# Mutating a minibinder against structural protein P5

The target is structural protein P5 from Alistipes indistinctus.

Target sequence: MSNARGIRNNNPGNIRKDGSVWRGEVAGPDKSFKTFETMAWGIRAIYHLLNNYRLLYGCDTIEKMIRRWAPPEDGNDTESYISTVANLSGVPRTSRLTTTDRSVMEPIVRAMLRVETGMDVSAADYNQAWERFLKHKK

Starting minibinder, 84 residues: MAGLSPAERLKAIHQAFIHAYNSGEPIDRERLRRLAGDDPNFRTLIAYYADVFDHNDDESARRLRSAVQELEAGRGLPPFEPRV

Structure prediction before any mutation:
Amino acid sequence: MSNARGIRNNNPGNIRKDGSVWRGEVAGPDKSFKTFETMAWGIRAIYHLLNNYRLLYGCDTIEKMIRRWAPPEDGNDTESYISTVANLSGVPRTSRLTTTDRSVMEPIVRAMLRVETGMDVSAADYNQAWERFLKHKK
Amino acid sequence: MAGLSPAERLKAIHQAFIHAYNSGEPIDRERLRRLAGDDPNFRTLIAYYADVFDHNDDESARRLRSAVQELEAGRGLPPFEPRV
């Protein structure tokens, strides 16, 4: 079954509240997790986070990104997560990524959403999310 | 009042930056300047953070990461050269 919380919040990455307000973020009833106005904003937030991981922390591969995204220290099966994303995306786990390359990053994010929610979202949502990511990379 | 260690100052500057960076709000340059104090290396570091905020690209990020590494190693930073 899908993660209904991430779908309800338009926040498929389950990004936690942190005292800041992100682009597309709106007030919502969830006390711990951000709410986005649309799914496209929620997916854009994931593109934004992975771009930050690469630029600010040097996380430029699936394994480095997922280790930061779902660290084993938080009780995650991070190795299984990494393997699943690499397999579903068709991108090897140690390949260097350019986070502004949609042909690479969209399959990765689709795989992450599958792990997080058990669902896929519409192509229109991914189209809008990518357009917003490029327009508002910061 | 006790001053911040270099590591504490770096963390505070980074935290102030990431808050603006994630939200899309303008970077609070006055706050960063106050956190840097009179230390010329930390004042130069603020320019590297602003460069990442302005360009959000591989070159600015690499320059920032390198500058942070130099400060952590106890070395000084070269003057910041703005991008065209």

Every structure and every change in binding described here is a computed prediction, not a measurement.

## Helix 1 and the binder's outskirts

Would Y21I+S23V make the complex more or less stable? In the binder's first helix, Y21 rests against target N52, L56 and K138, while S23 only grazes target V21 and R23. The prediction is much less stable, so the starting design remains the running best. The variant has no reliable placement on the target. Both new side chains branch close to the backbone, which can be awkward in a helix, but their effects cannot be separated.

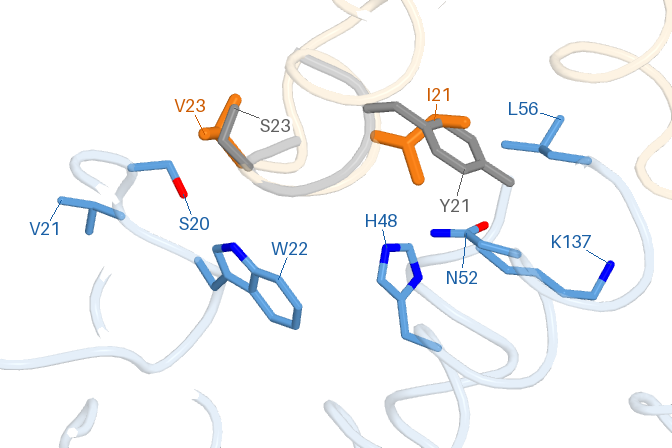
Y21I+S23V, with old side chains in gray, new ones in orange, and target residues including V21, W22, N52 and L56 in blue. Dashes in these pictures mark polar contacts in a single prediction; the description keeps to bonds found in a majority of the models.

What does N22R do to target engagement? Binder N22 lies against target W22 and hydrogen bonds to target N52. Engagement is predicted to be much weaker, and no convincing bound arrangement emerges. A long, charged arginine probably cannot fit where the short, neutral amide does.

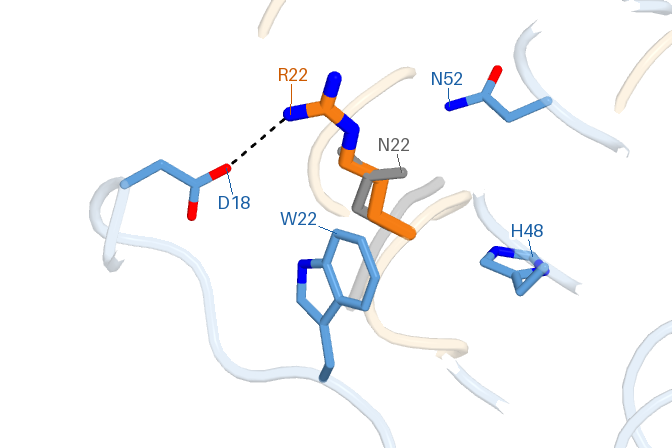
N22R beside target D18, W22, H48 and N52.

Does A73R help or hurt binding? A73 sits in binder helix 4 and makes no consistent contact with the target. The mutation is predicted to hurt, and the binder's position becomes uncertain. The contacts offer no explanation.

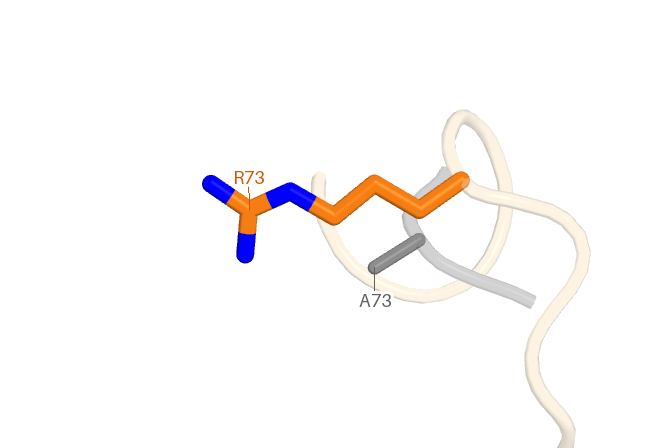
A73R, with no target residue near enough to draw.

Would the complex gain or lose stability with G24D? Binder G24, in the loop after helix 1, lightly brushes target R23 and K138. The complex is expected to lose stability, and the variant has no well-defined binding mode. An acid might seem suited to those positive neighbors, but the turn may need glycine's backbone freedom.

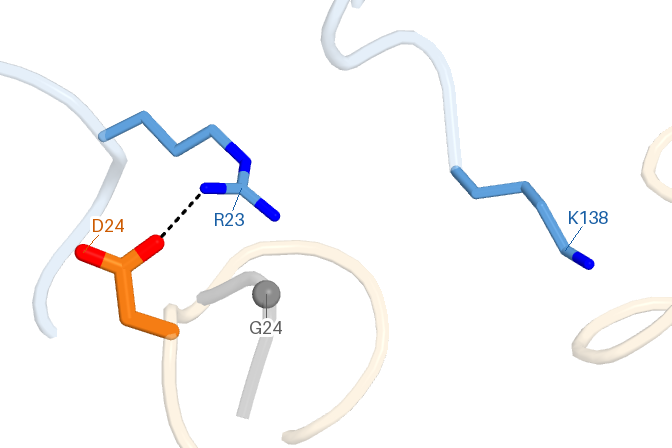
G24D with target R23 and K138.

How does S23A affect engagement? The binder's serine makes only glancing contact with target V21 and R23. Predicted engagement is stronger, and this becomes the running best. A23 settles against target W22, and the backbones of binder Y21 and N22 gain hydrogen bonds to target H48. Alanine is small and favors helices, so it may let this end of helix 1 seat more closely.

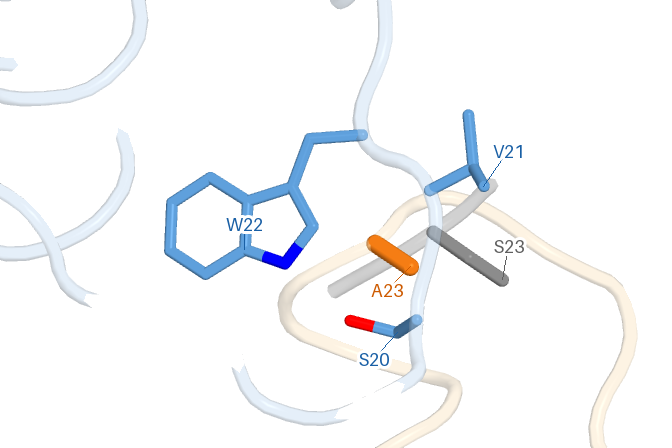
S23A next to target S20, V21 and W22.

Is H19D+R75Y a help or a hindrance? Binder H19 leans on target S20 and hydrogen bonds to the backbone of target D18 and S20, while R75, in binder helix 4, has no regular partner on the target. The pair helps predicted binding, and both mutations are carried forward.

D19 only skims target S20 and V21, and Y75 still makes no lasting contact. Nearby, binder N22 gains a backbone-to-backbone hydrogen bond with target R23 and now bonds to target H48 through its side chain instead of its backbone. Binder Y21 leaves target L56 and trades its backbone bond to H48 for packing. The gain may come from this reseating, though neither mutation can claim it alone.

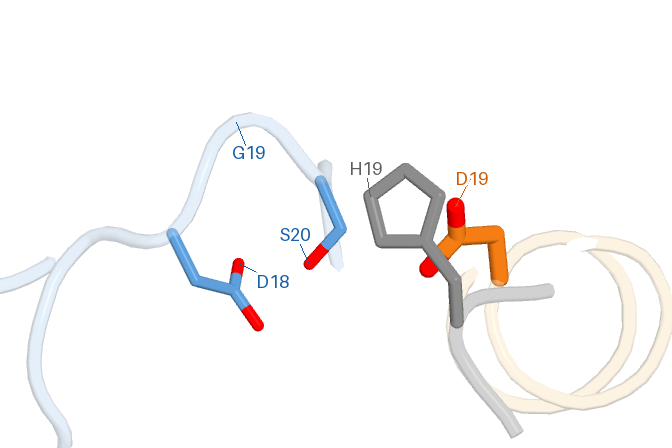
H19D with target D18, G19 and S20.

Would S60A leave the complex more or less stable? S60, in binder helix 4, does not consistently touch the target. The modelled complex is less stable, so serine stays. A60 makes no regular contact either, but binder V52 and F53 now meet target L55 and L56, respectively. Meanwhile, binder F17 leaves L56 and binder N56 loses its hydrogen bonding to target K137. A change outside the interface may be shifting how the helices sit.

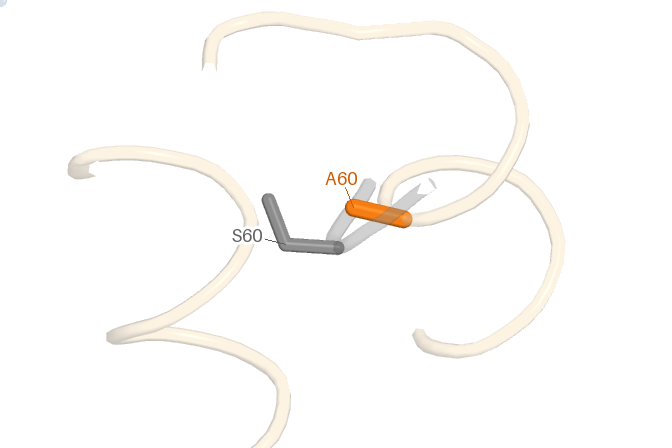
S60A, which has no target residue within drawing range.

What happens to engagement with H14Y+Y21R+A23V? Binder H14 touches and hydrogen bonds to target Y57, binder Y21 lies against target H48 and N52, and binder A23 now just grazes target V21, W22 and R23. Engagement is expected to be far weaker, and the variant cannot be placed with confidence. Valine at 23 also appeared in the first step and may crowd the site, but it has company both times.

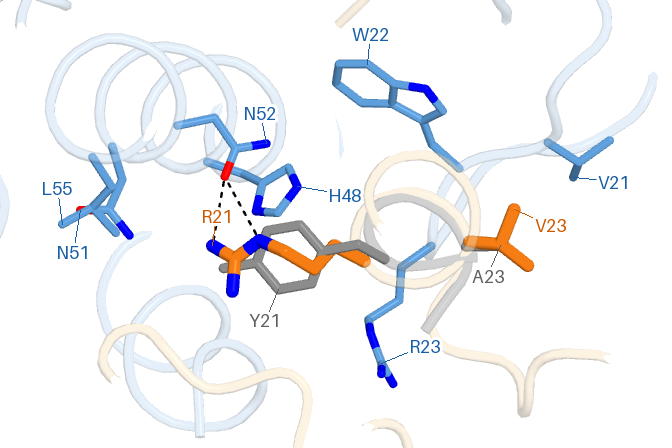
Y21R+A23V among target V21, W22, R23, H48 and N52.

Does D19L+N22G+A23N hurt or help? Binder D19 and A23 touch the target only lightly, but binder N22 rests on target W22 and hydrogen bonds to target R23, H48 and N52. The combination badly hurts predicted binding, leaving no dependable bound structure. Glycine cannot supply asparagine's side-chain bonds, a plausible cause, although the other mutations may contribute.

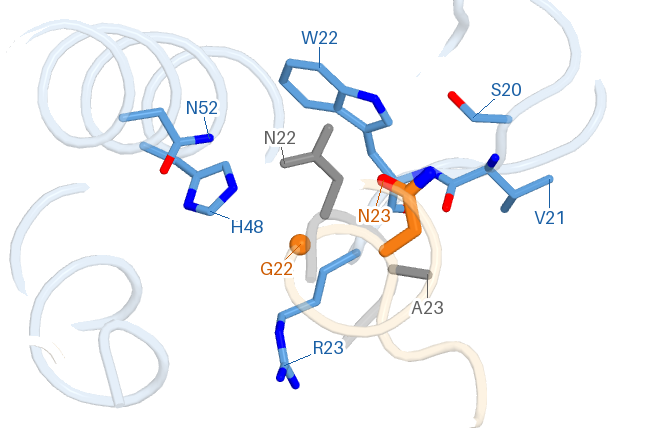
N22G+A23N, with the variant laid onto the earlier design's pose, near target W22, R23, H48 and N52.

Would N22R make the complex more or less stable in this newer background? Binder N22 still contacts target W22 and N52, and has added its bonds to R23 and H48 since arginine was first tried. Again the prediction is much less stable, with no clear placement. The same result in both backgrounds suggests that arginine itself suits this site poorly.

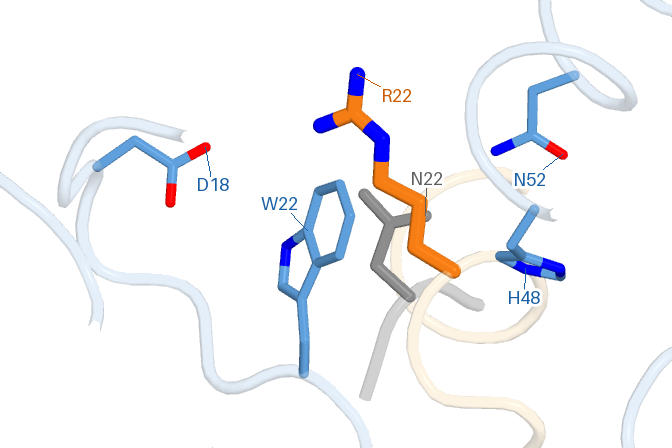
N22R with target D18, W22, H48 and N52 around it.

## The loops and the patch around target L56

How does engagement respond to N56G+R83Y? Binder N56, in a loop, hydrogen bonds to target N51 and K137 and lies against the latter. In the binder's tail, R83 forms a salt bridge with target D74, touches target W69 and P71, and makes hydrogen bonds involving target Y53, R68 and W69. Predicted engagement is much weaker, and no trustworthy arrangement is found. Losing either set of polar contacts could be responsible.

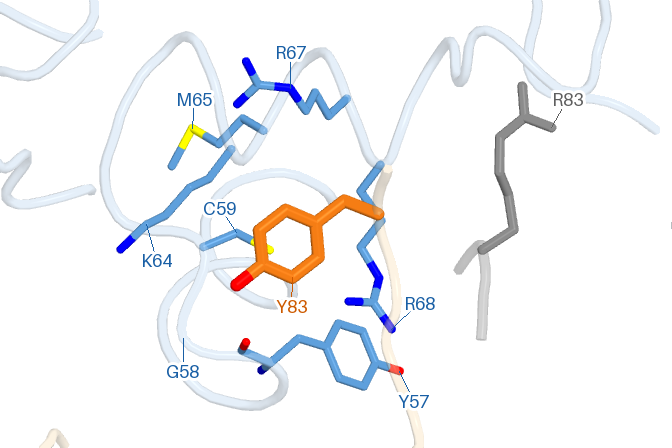
R83Y, with the variant laid onto the earlier design's pose, near target Y57, K64, R67 and R68.

Does M1V+Y21V+L64Y help or hurt? Binder M1 has no persistent contact, Y21 sits against target H48 and N52, and L64, in binder helix 4, just reaches target L56. The trio is predicted to help and joins the running best.

V1 still has no regular partner and V21 only brushes target H48, but Y64 now presses on target L56. Binder Y49 and F53, from helix 3, join it there, and binder V52 meets target L55. In exchange, binder H14 lets go of target Y57 and binder F17 leaves L56. Covering the target's leucines with aromatic and other nonpolar side chains likely outweighs those losses, though no single mutation is isolated.

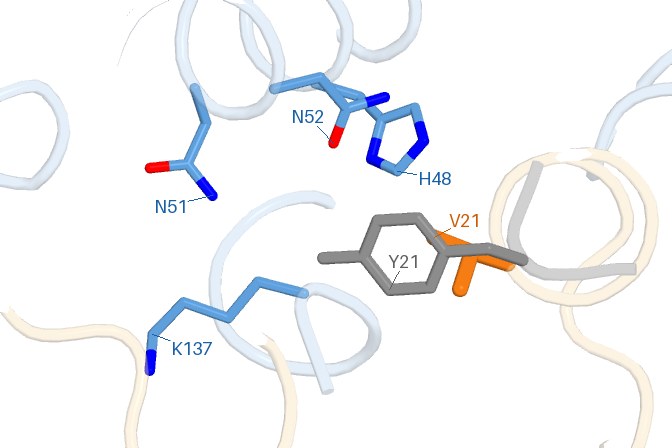
Y21V with target H48, N51, N52 and K137.

Would Y49W+R83F raise or lower the stability of the complex? Binder Y49 lies on target L56, and binder R83 pairs with target D74. Computed stability falls sharply. W49 keeps the leucine contact, but F83 has no salt bridge and only skims target Y57. Binder H14 regains its bond to Y57, and binder N56 its packing against target K137. The lost charge pair is the likelier culprit, though tryptophan's bulk may also matter.

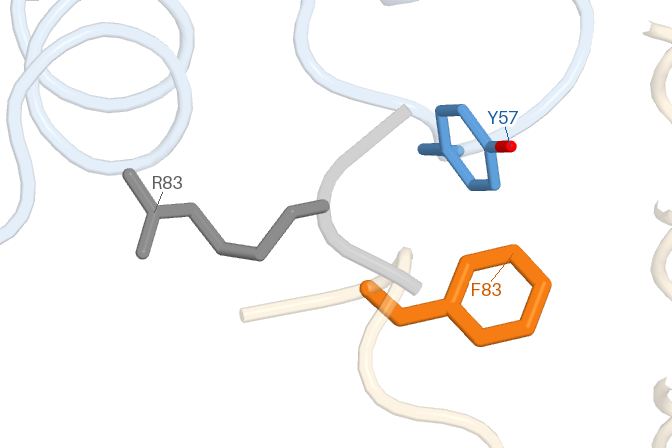
R83F near target Y57, with the old binder laid onto the new pose.

What does V52I+D58E+V84I mean for engagement? Binder V52 touches target L55, binder D58 forms a salt bridge with target R54, and binder V84 grazes target Y57. Engagement is predicted to be far weaker, with no settled binding mode. Each mutation keeps the chemistry and adds just one carbon, so at least one of these sites may be sensitive to size.

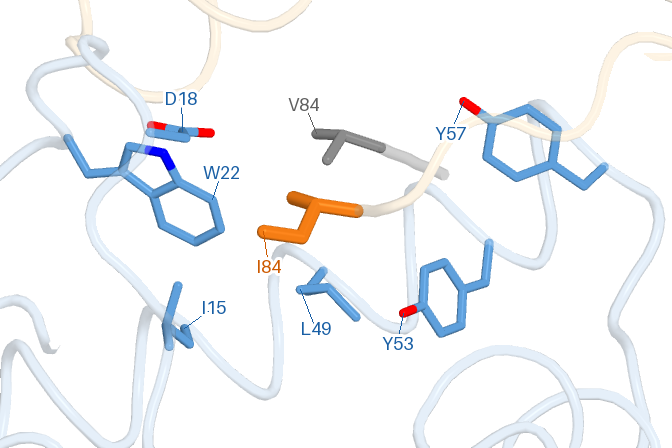
V84I with target residues including W22, L49, Y53 and Y57.

## Helix 4 against target L55

Does A61P+R65Q hurt or help? Binder A61 rests on target L55. Binder R65 hydrogen bonds to the backbone of target R54 and L55 and stretches along target L56, Y57 and G58. The pair greatly hurts predicted binding. P61 still meets L55, as binder F53 now does, but Q65 makes only faint contact and binder N56 loses its bond to target N51. Glutamine may lack the necessary reach, and proline may distort the helix.

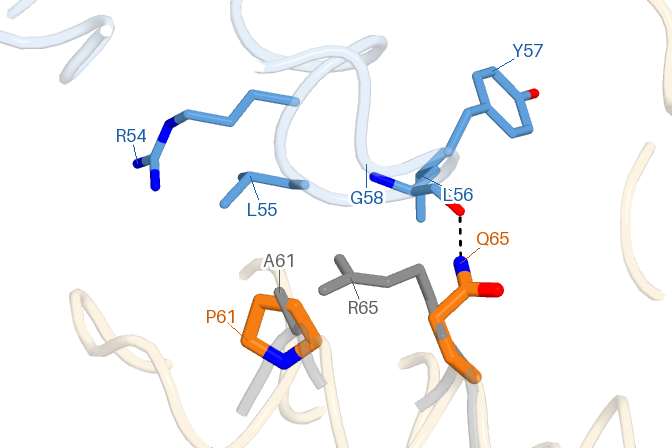
A61P+R65Q along target R54, L55, L56, Y57 and G58.

Would the complex be more or less stable with A61G? This removes the binder methyl group that touches target L55. The prediction is more stable, and the mutation enters the running best. G61 hardly reaches L55, and binder R65 loses its bond to the backbone of target R54, so the contacts do not explain the gain. Perhaps the extra room lets neighboring side chains settle more comfortably.

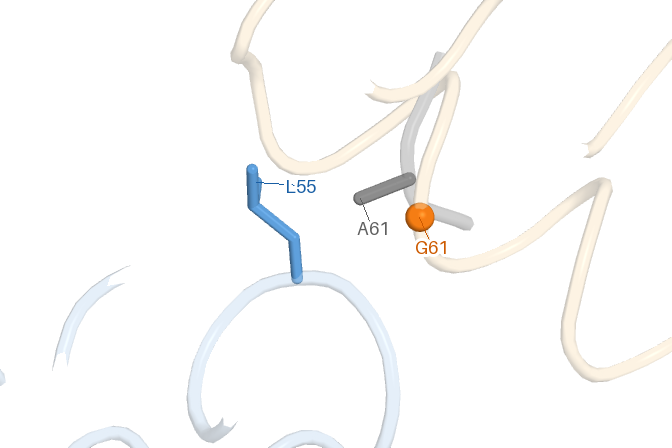
A61G beside target L55.

## The tip of helix 1 against target W22

What is the consequence of N22Q for engagement? Binder N22 lies on target W22, shares a backbone hydrogen bond with target R23, and bonds to target H48. Expected engagement is much weaker. Q22 stays against W22 but loses the hydrogen bonds, and binder F53 comes off target L56. Glutamine carries the same amide one carbon farther out, which suggests that length matters as much as chemistry here.

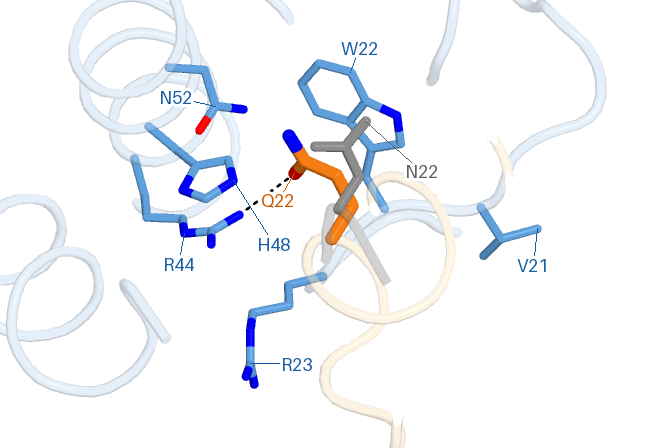
N22Q among target residues including W22, R23, H48 and N52.

Does A23H help or hurt binding? Binder A23 is in light contact with target V21, W22 and R23. The mutation is predicted to hurt a great deal, even though H23 makes firmer contact with V21. The ring may keep the helix from seating properly, which would fit the poor showing of the combinations containing valine or asparagine here.

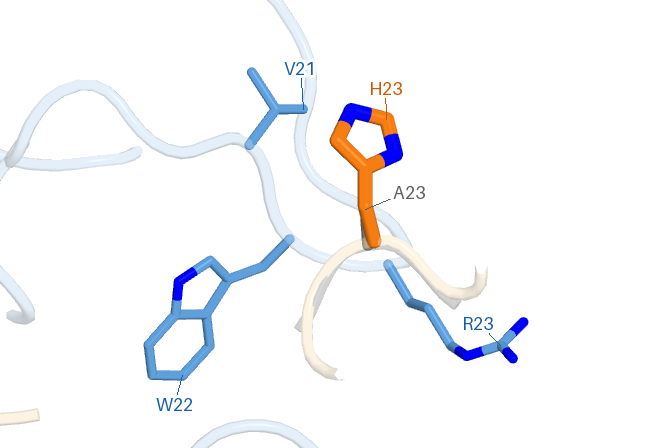
A23H beside target V21, W22 and R23.

## What P5 wants from a binder

The best design overall carries M1V+H19D+Y21V+S23A+A61G+L64Y+R75Y. It is predicted to bind far better than the starting design, with a confidently modelled interface.

Its sequence: VAGLSPAERLKAIHQAFIDAVNAGEPIDRERLRRLAGDDPNFRTLIAYYADVFDHNDDESGRRYRSAVQELEAGYGLPPFEPRV

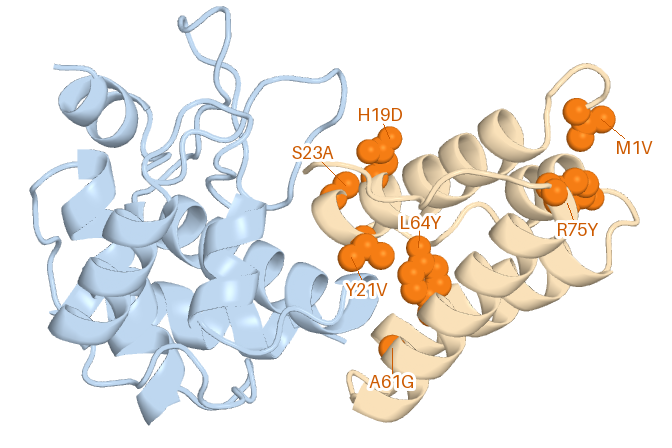
The whole final complex, with the target in pale blue, the binder in pale orange, and side chains that differ from the start as orange spheres.

The predictions favor a nonpolar cover over target L55 and L56, supplied by binder V52 and the aromatic rings of Y49, F53 and Y64. Alongside them, the long binder R65 lies across target L56 to G58 and bonds to the backbone of L55. In the tail, binder P82 meets target Y57 and R68, and binder V84 rests on target W22 and L49.

Around that patch they favor well-placed polar groups. The clearest case is asparagine at binder position 22, facing target W22, R23 and H48, where even glutamine is costly. Binder D58 and R83 form salt bridges with target R54 and D74, and binder N56 bonds to target N51, though these positions were only mutated in combinations. Binder R62 sits near the like-charged target R96, a possible liability that remains untested.

Small residues are favored at binder positions 23 and 61, alanine and glycine respectively, and position 21 can do without its ring, at least alongside V1 and Y64. The predictions argue against bulk at 23, longer side chains at 22, and combinations that give up arginine at 65 or 83. They also caution against treating positions outside the interface as free, since S60A and A73R each weaken predicted binding.